Interviewer: The target is NADH dehydrogenase subunit E from Anaerostipes: MNPRVDEILRFYERQGKPAGQEEILSALREIQEVLGCIPKAVQEEAALRLGVKPSFLAAFVKKYPGFKEVSEKYEVKVCTGPSCGAGKALEILRAVEAAGEEKERDQGISIKIVKGRCTRRCGKGPNLIINGVLHHHMTPEQAAGLIRRL

The starting minibinder is: GPESSREGKELLVEIFRDVKKDGDDEEFTENDVRLFIDIVFDVLGELGEFDEEAYELAMKLLRELMRGADEAAQEEIERFARERYREYKNQ

Computed backbone of the complex, before any changes:
Amino acid sequence: MNPRVDEILRFYERQGKPAGQEEILSALREIQEVLGCIPKAVQEEAALRLGVKPSFLAAFVKKYPGFKEVSEKYEVKVCTGPSCGAGKALEILRAVEAAGEEKERDQGISIKIVKGRCTRRCGKGPNLIINGVLHHHMTPEQAAGLIRRL
Amino acid sequence: GPESSREGKELLVEIFRDVKKDGDDEEFTENDVRLFIDIVFDVLGELGEFDEEAYELAMKLLRELMRGADEAAQEEIERFARERYREYKNQ
Repeated sequence: MNPRVDEILRFYERQGKPAGQEEILSALREIQEVLGCIPKAVQEEAALRLGVKPSFLAAFVKKYPGFKEVSEKYEVKVCTGPSCGAGKALEILRAVEAAGEEKERDQGISIKIVKGRCTRRCGKGPNLIINGVLHHHMTPEQAAGLIRRL
Repeated sequence: GPESSREGKELLVEIFRDVKKDGDDEEFTENDVRLFIDIVFDVLGELGEFDEEAYELAMKLLRELMRGADEAAQEEIERFARERYREYKNQ
């Protein structure tokens, strides 16, 4: 947890549970000022420490004007062409999907995965394209590592 | 104005749906419902979408949330909501 976010939550937690509307909204605004968004993992921690139902907090972050769950979005293309190590492409997809879900949940960075054909480099597969940069000879672990570093 | 915004009513339905969507196993407490009222009315007020029709829809949805509560709790929550709406109108 970001130390400044933890400090914010400690401050409001000390004021008693369950937190009132103003305390909840102030805490969320301060968190968003620090992180640029209110990621799902942070919402869950805030709900726990402020004594509010997680579904309420999630719904209100989603709907309240000015709050964001996501601060950045990336498109990641996984090469699934016939010559790109087709059996390993599925393992790569699963690894990228899992790492992407963690990334969005923990940091508010959304990963959109697109399947597609190789771009002239099928023989060096499995391939990923991230921000227009082609990565060759991917293992599931390497692909997940690239996502985690975004 | 004298006619509610369609957006305000649609926002209420979306918030209510999202609150119930997670399939929470826990029932809503009185405090959960008070918090719902506080935040929903604040959101509608800030958007300028909170008229009498939106209020009546909000009360209908709140009664659905409180279906399992005893009558005394329901009456107290409804009194709380009416007071909050009156506070909004006096601003």

Designer: All structures and outcomes here come from computer predictions, not experiments.

Interviewer: What happens when the first candidate changes binder Glu27 to Met and Leu35 to Ser?

Designer: It is predicted to bind more weakly, with no reliable placement. Glu27, in a loop, only grazes target Lys53, while Leu35, on helix 2, rests against target Gln21, Ile24 and Val52. Losing that hydrophobic bulk is the likelier cause, though the substitutions come together.

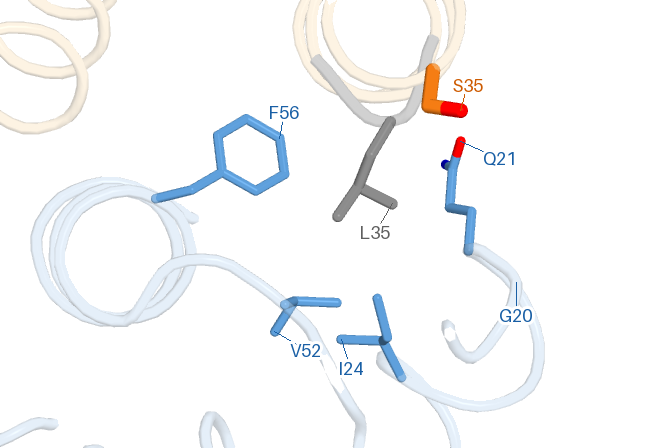
Leu35 to Ser near target Gln21, Ile24 and Val52, with the old side chain gray, the new one orange and target residues blue. Each close-up shows one of several predicted models, with close polar atoms joined by dashes; only those that persist from model to model count as bonds in the text.

Interviewer: And Glu14 to Lys, on helix 1?

Designer: A predicted loss, and the complex becomes uncertain. Glu14 forms a salt bridge with target Lys63, so reversing its charge probably turns attraction into repulsion.

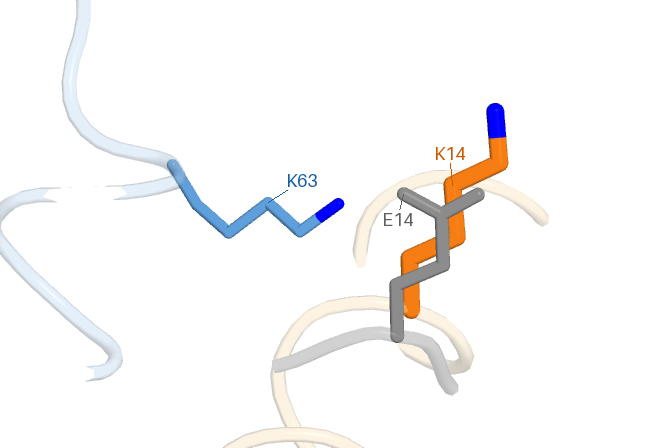
Glu14 to Lys beside target Lys63.

Interviewer: What about Glu27 to Leu?

Designer: Predicted binding is essentially unchanged. The faint contact with target Lys53 disappears, apparently at little cost.

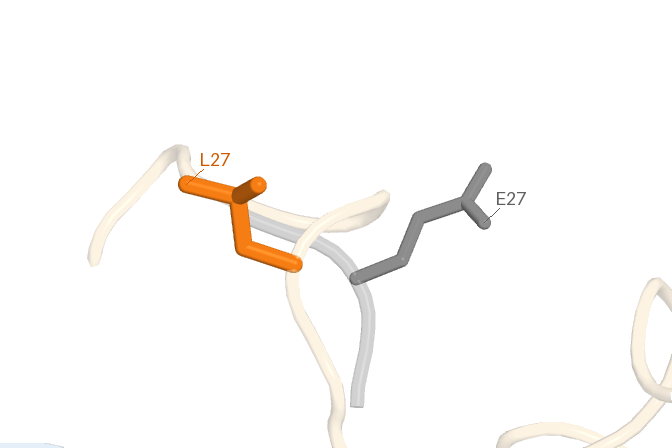
Glu27 to Leu, with no target residue close enough to draw.

Interviewer: And Glu27 to Gln?

Designer: No clear predicted difference. Gln brushes target Lys53 as Glu does, suggesting the charge matters little. The starting sequence remains the working design.

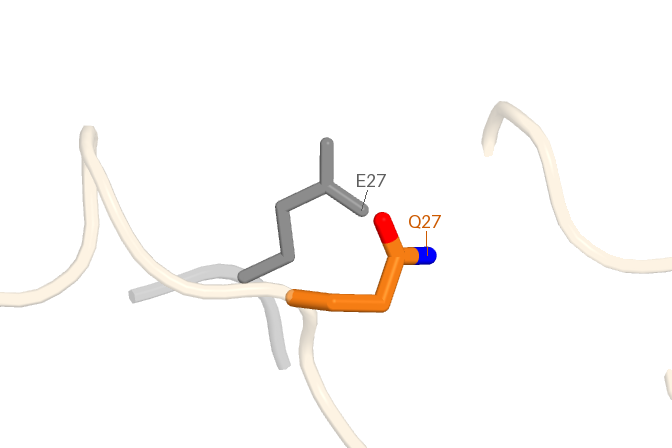
Glu27 to Gln, with no target residue nearby.

Interviewer: How does Glu14 to Asp fare with Asn31 to His?

Designer: The pair is expected to help and becomes the working design. Asp14 keeps the salt bridge to target Lys63. On helix 2, His31 retains Asn's contact with target Pro18 and adds a hydrogen bond to the backbone of target Ala19, although binder Asp32 loses its salt bridge to target Lys53. The new bond may contribute, but neither substitution is tested alone.

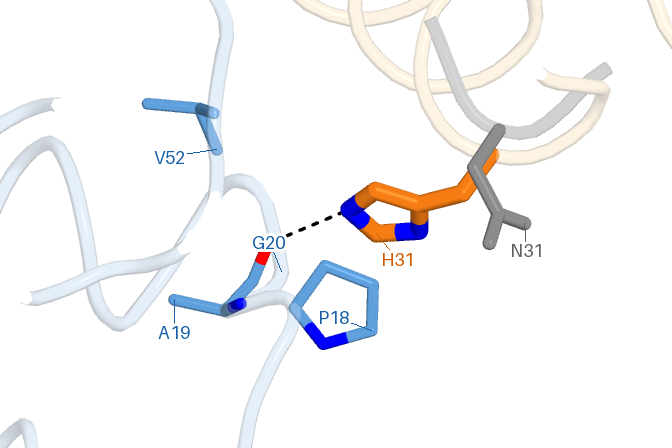
Asn31 to His near target Pro18 and Ala19.

Interviewer: What does Val33 to Ala do on helix 2?

Designer: It brings a predicted gain and is carried forward. Neither residue touches the target consistently, so the effect is presumably indirect. Binder Asp32 regains its salt bridge with target Lys53, while binder Phe28 loses contact with that lysine.

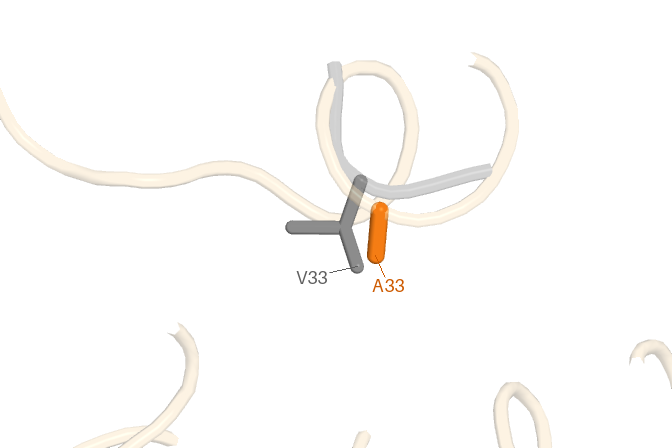
Val33 to Ala, with no target residue in drawing range.

Interviewer: What about Asp18 to Trp with Asp32 to Asn?

Designer: That candidate is predicted to bind far more weakly, without a dependable binding position. Asp18, on helix 1, lies lightly against target Ser55, Ala59, Lys62 and Lys63. Asp32 touches target Phe56 and pairs with Lys53. Both substitutions remove negative charge near lysines, and Trp adds bulk, so either could be responsible.

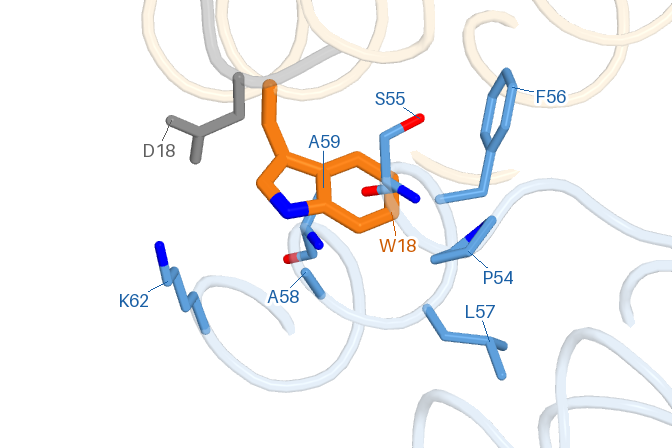
Asp18 to Trp, overlaid on the earlier design's pose, near target Ser55, Ala59 and Lys62.

Interviewer: And His31 to Val with Asp32 to Glu?

Designer: A large predicted loss, leaving the arrangement unresolved. Val cannot make His31's side-chain hydrogen bond to target Ala19. Glu keeps the charge but is longer, and may fit poorly against target Lys53 and Phe56. Their effects cannot be separated.

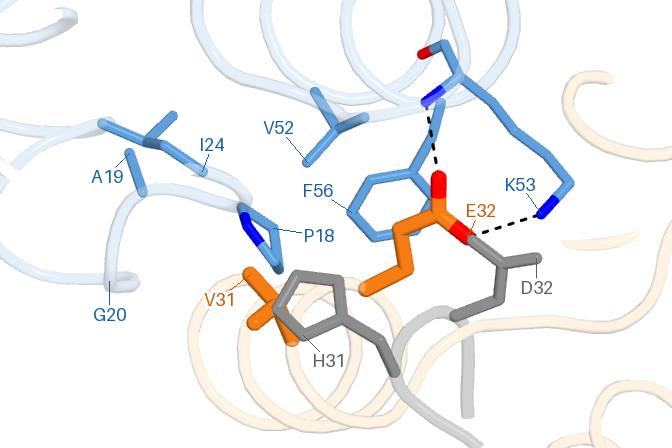
His31 to Val and Asp32 to Glu near target Pro18, Ala19, Lys53 and Phe56.

Interviewer: What follows from Leu35 to Arg?

Designer: Predicted binding is sharply reduced, and no trustworthy complex emerges. Leu35 now nestles among target Gly20, Gln21, Ile24, Val52 and Phe56. This largely nonpolar patch probably cannot accommodate a long, charged side chain.

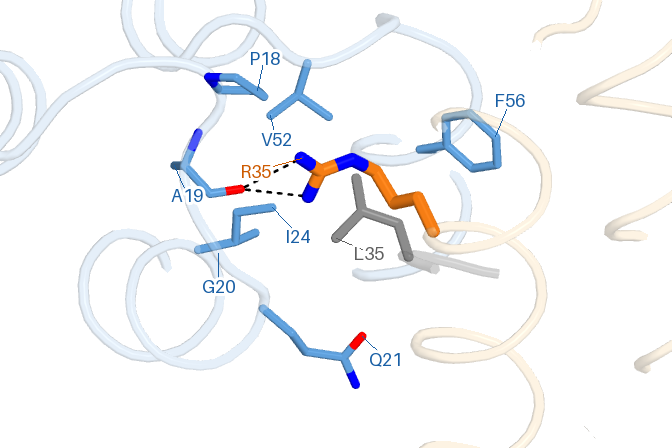
Leu35 to Arg near target Ile24, Val52 and Phe56.

Interviewer: And the opposite charge, Leu35 to Glu?

Designer: It is expected to hurt badly too, again with uncertain placement. Burying either charge against target Ile24 and Phe56 would mean shedding water with little compensation.

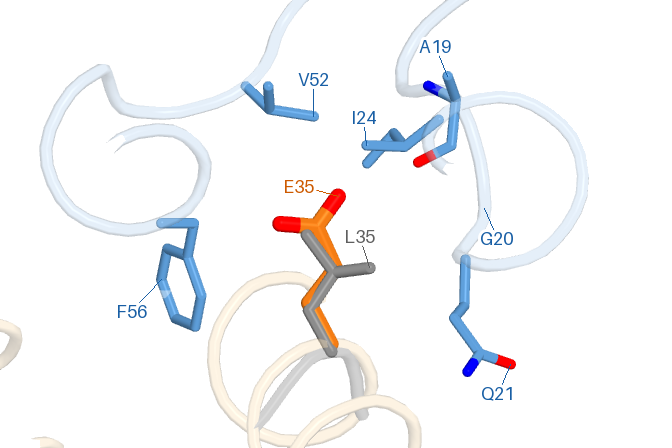
Leu35 to Glu, overlaid on the earlier design's pose, near target Ile24, Val52 and Phe56.

Interviewer: How about Ile39 to Met, also on helix 2?

Designer: This candidate is predicted to bind much more tightly and becomes the working design. Ile39 contacts only target Phe60, whereas Met reaches Ala59, Phe60, Lys63 and Tyr64. Its longer, flexible chain plausibly fills space that branched Ile leaves open. Elsewhere, binder Asp18 gains a salt bridge to target Lys63, and binder Val19 a backbone hydrogen bond to target Ser55. The gain comes despite binder Leu11 leaving Lys63 and binder Lys21 approaching the like-charged target Lys62.

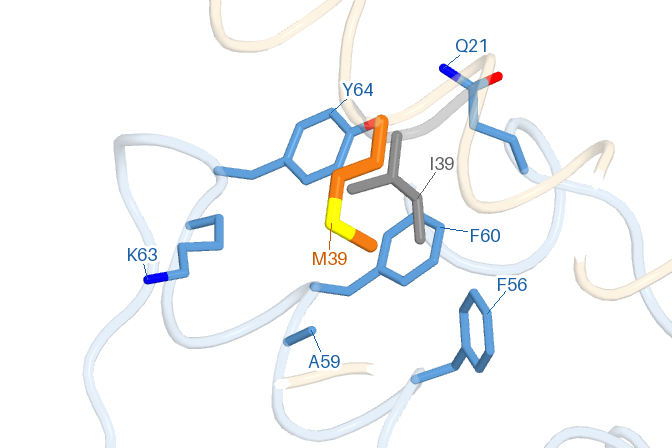
Ile39 to Met among target Ala59, Phe60, Lys63 and Tyr64.

Interviewer: What does Leu35 to Thr do?

Designer: It gives a large predicted loss. Thr still touches target Phe56 and Phe60 but gives up Leu's contacts with Gly20, Gln21 and Ile24, and binder Met39 slips off target Lys63. Thr seems too short and polar to cover the patch.

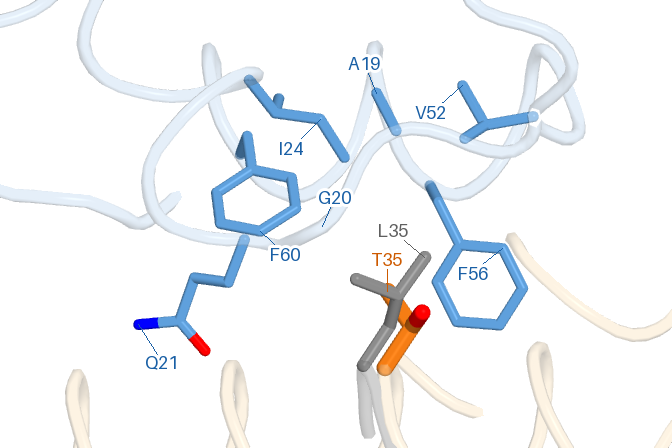
Leu35 to Thr near target Gln21, Ile24, Phe56 and Phe60.

Interviewer: And Asp18 to Ser with Asp32 to Tyr?

Designer: Predicted binding is reduced. Tyr32 keeps contact with target Lys53 and Phe56 and hydrogen-bonds to the Lys53 backbone, while Ser18 only skims the surface. Gone are Asp18's salt bridges to target Lys62 and Lys63, and Asp32's to Lys53. Nearby backbone bonds rearrange, and binder Val19 loses its bond to target Ser55. The new contacts apparently do not make up for the lost charge pairs, though neither substitution can be singled out.

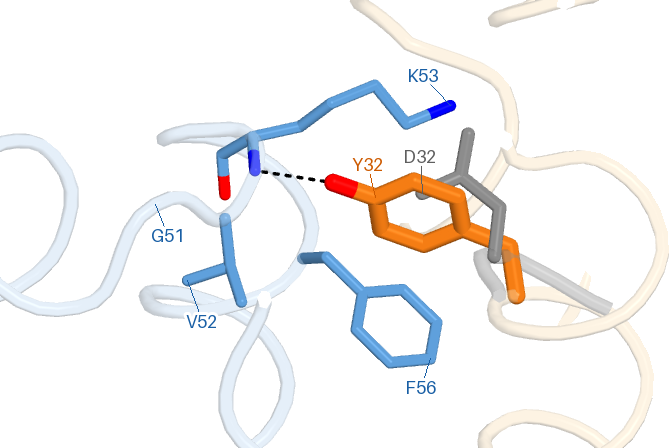
Asp32 to Tyr beside target Lys53 and Phe56.

Interviewer: What about Asp18 to Glu with Glu27 to Lys?

Designer: Predicted binding stays about level, so the working design stands. Glu18 keeps the salt bridge to target Lys62 and touches Ala59, though both it and binder Met39 lose target Lys63. Lys27 preserves the backbone hydrogen bond that Glu27 now makes to target Lys53, which may explain why reversing this charge is tolerated.

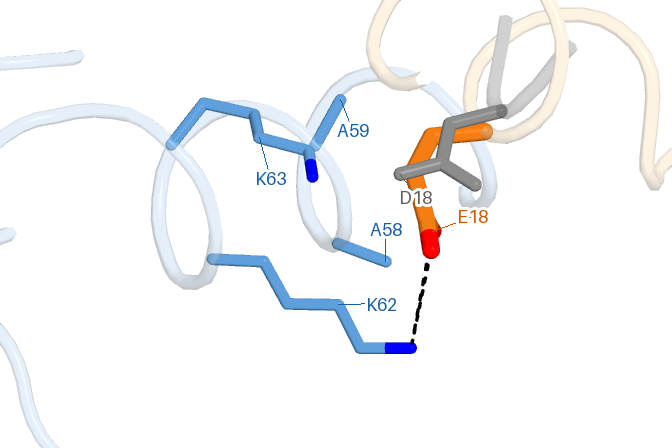
Asp18 to Glu near target Ala59, Lys62 and Lys63.

Interviewer: And Met39 to Phe?

Designer: It is expected to hurt substantially. Phe touches the same target residues, Ala59, Phe60, Lys63 and Tyr64, and adds a backbone hydrogen bond to Gln21, so its own contacts do not explain the loss. The rigid ring may displace helix 1: binder Leu11 returns to target Lys63, while Asp18 loses its bridge to that lysine and Val19 its bond to target Ser55.

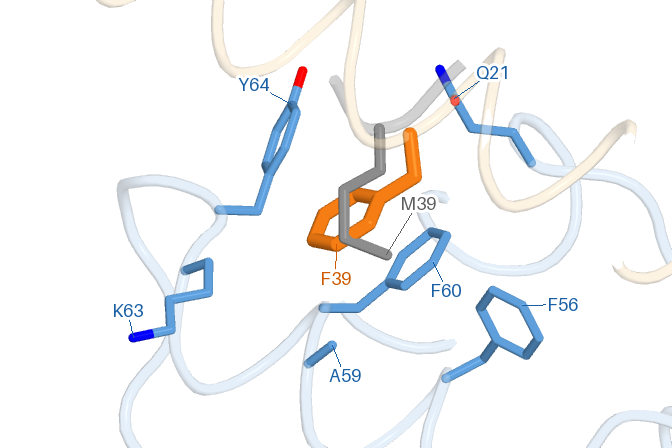
Met39 to Phe among target Ala59, Phe60, Lys63 and Tyr64.

Interviewer: Which design is best overall?

Designer: The one carrying Glu14 to Asp, Asn31 to His, Val33 to Ala and Ile39 to Met. It is predicted to bind far more tightly than the start, with a confidently modelled interface: GPESSREGKELLVDIFRDVKKDGDDEEFTEHDARLFIDMVFDVLGELGEFDEEAYELAMKLLRELMRGADEAAQEEIERFARERYREYKNQ

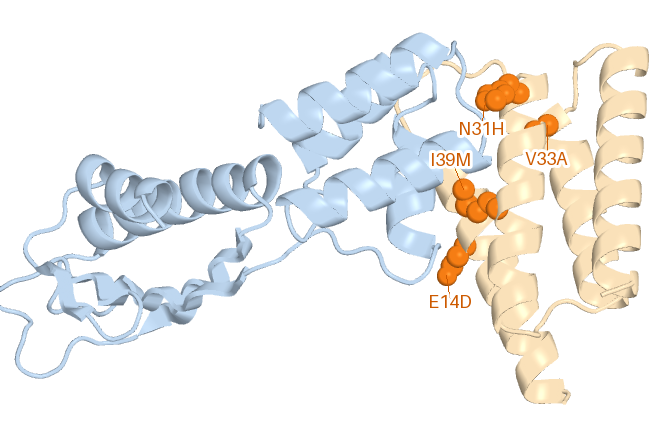
The whole final complex, with the target pale blue, the binder pale orange and side chains that differ from the start as orange spheres.

Interviewer: What does this target want from a binder?

Designer: The predictions favor a hydrophobic center on helix 2: Leu35 against target Ile24, Phe56 and Phe60, and flexible Met39 reaching target Ala59, Phe60, Lys63 and Tyr64. Binder Phe28 and Phe36 also cover Phe56, and binder Asp42 hydrogen-bonds to target Gln21 and Tyr64, though none of these is varied.

Around that center, they favor acidic residues at binder positions 14, 18 and 32, facing target Lys63, Lys62 and Lys53, and His31 bonding to the target Ala19 backbone, although most of this evidence comes from paired substitutions. Small Ala suits position 33, and position 27 is tolerant. They argue against charged or small polar residues at 35, Phe at 39 and Lys at 14.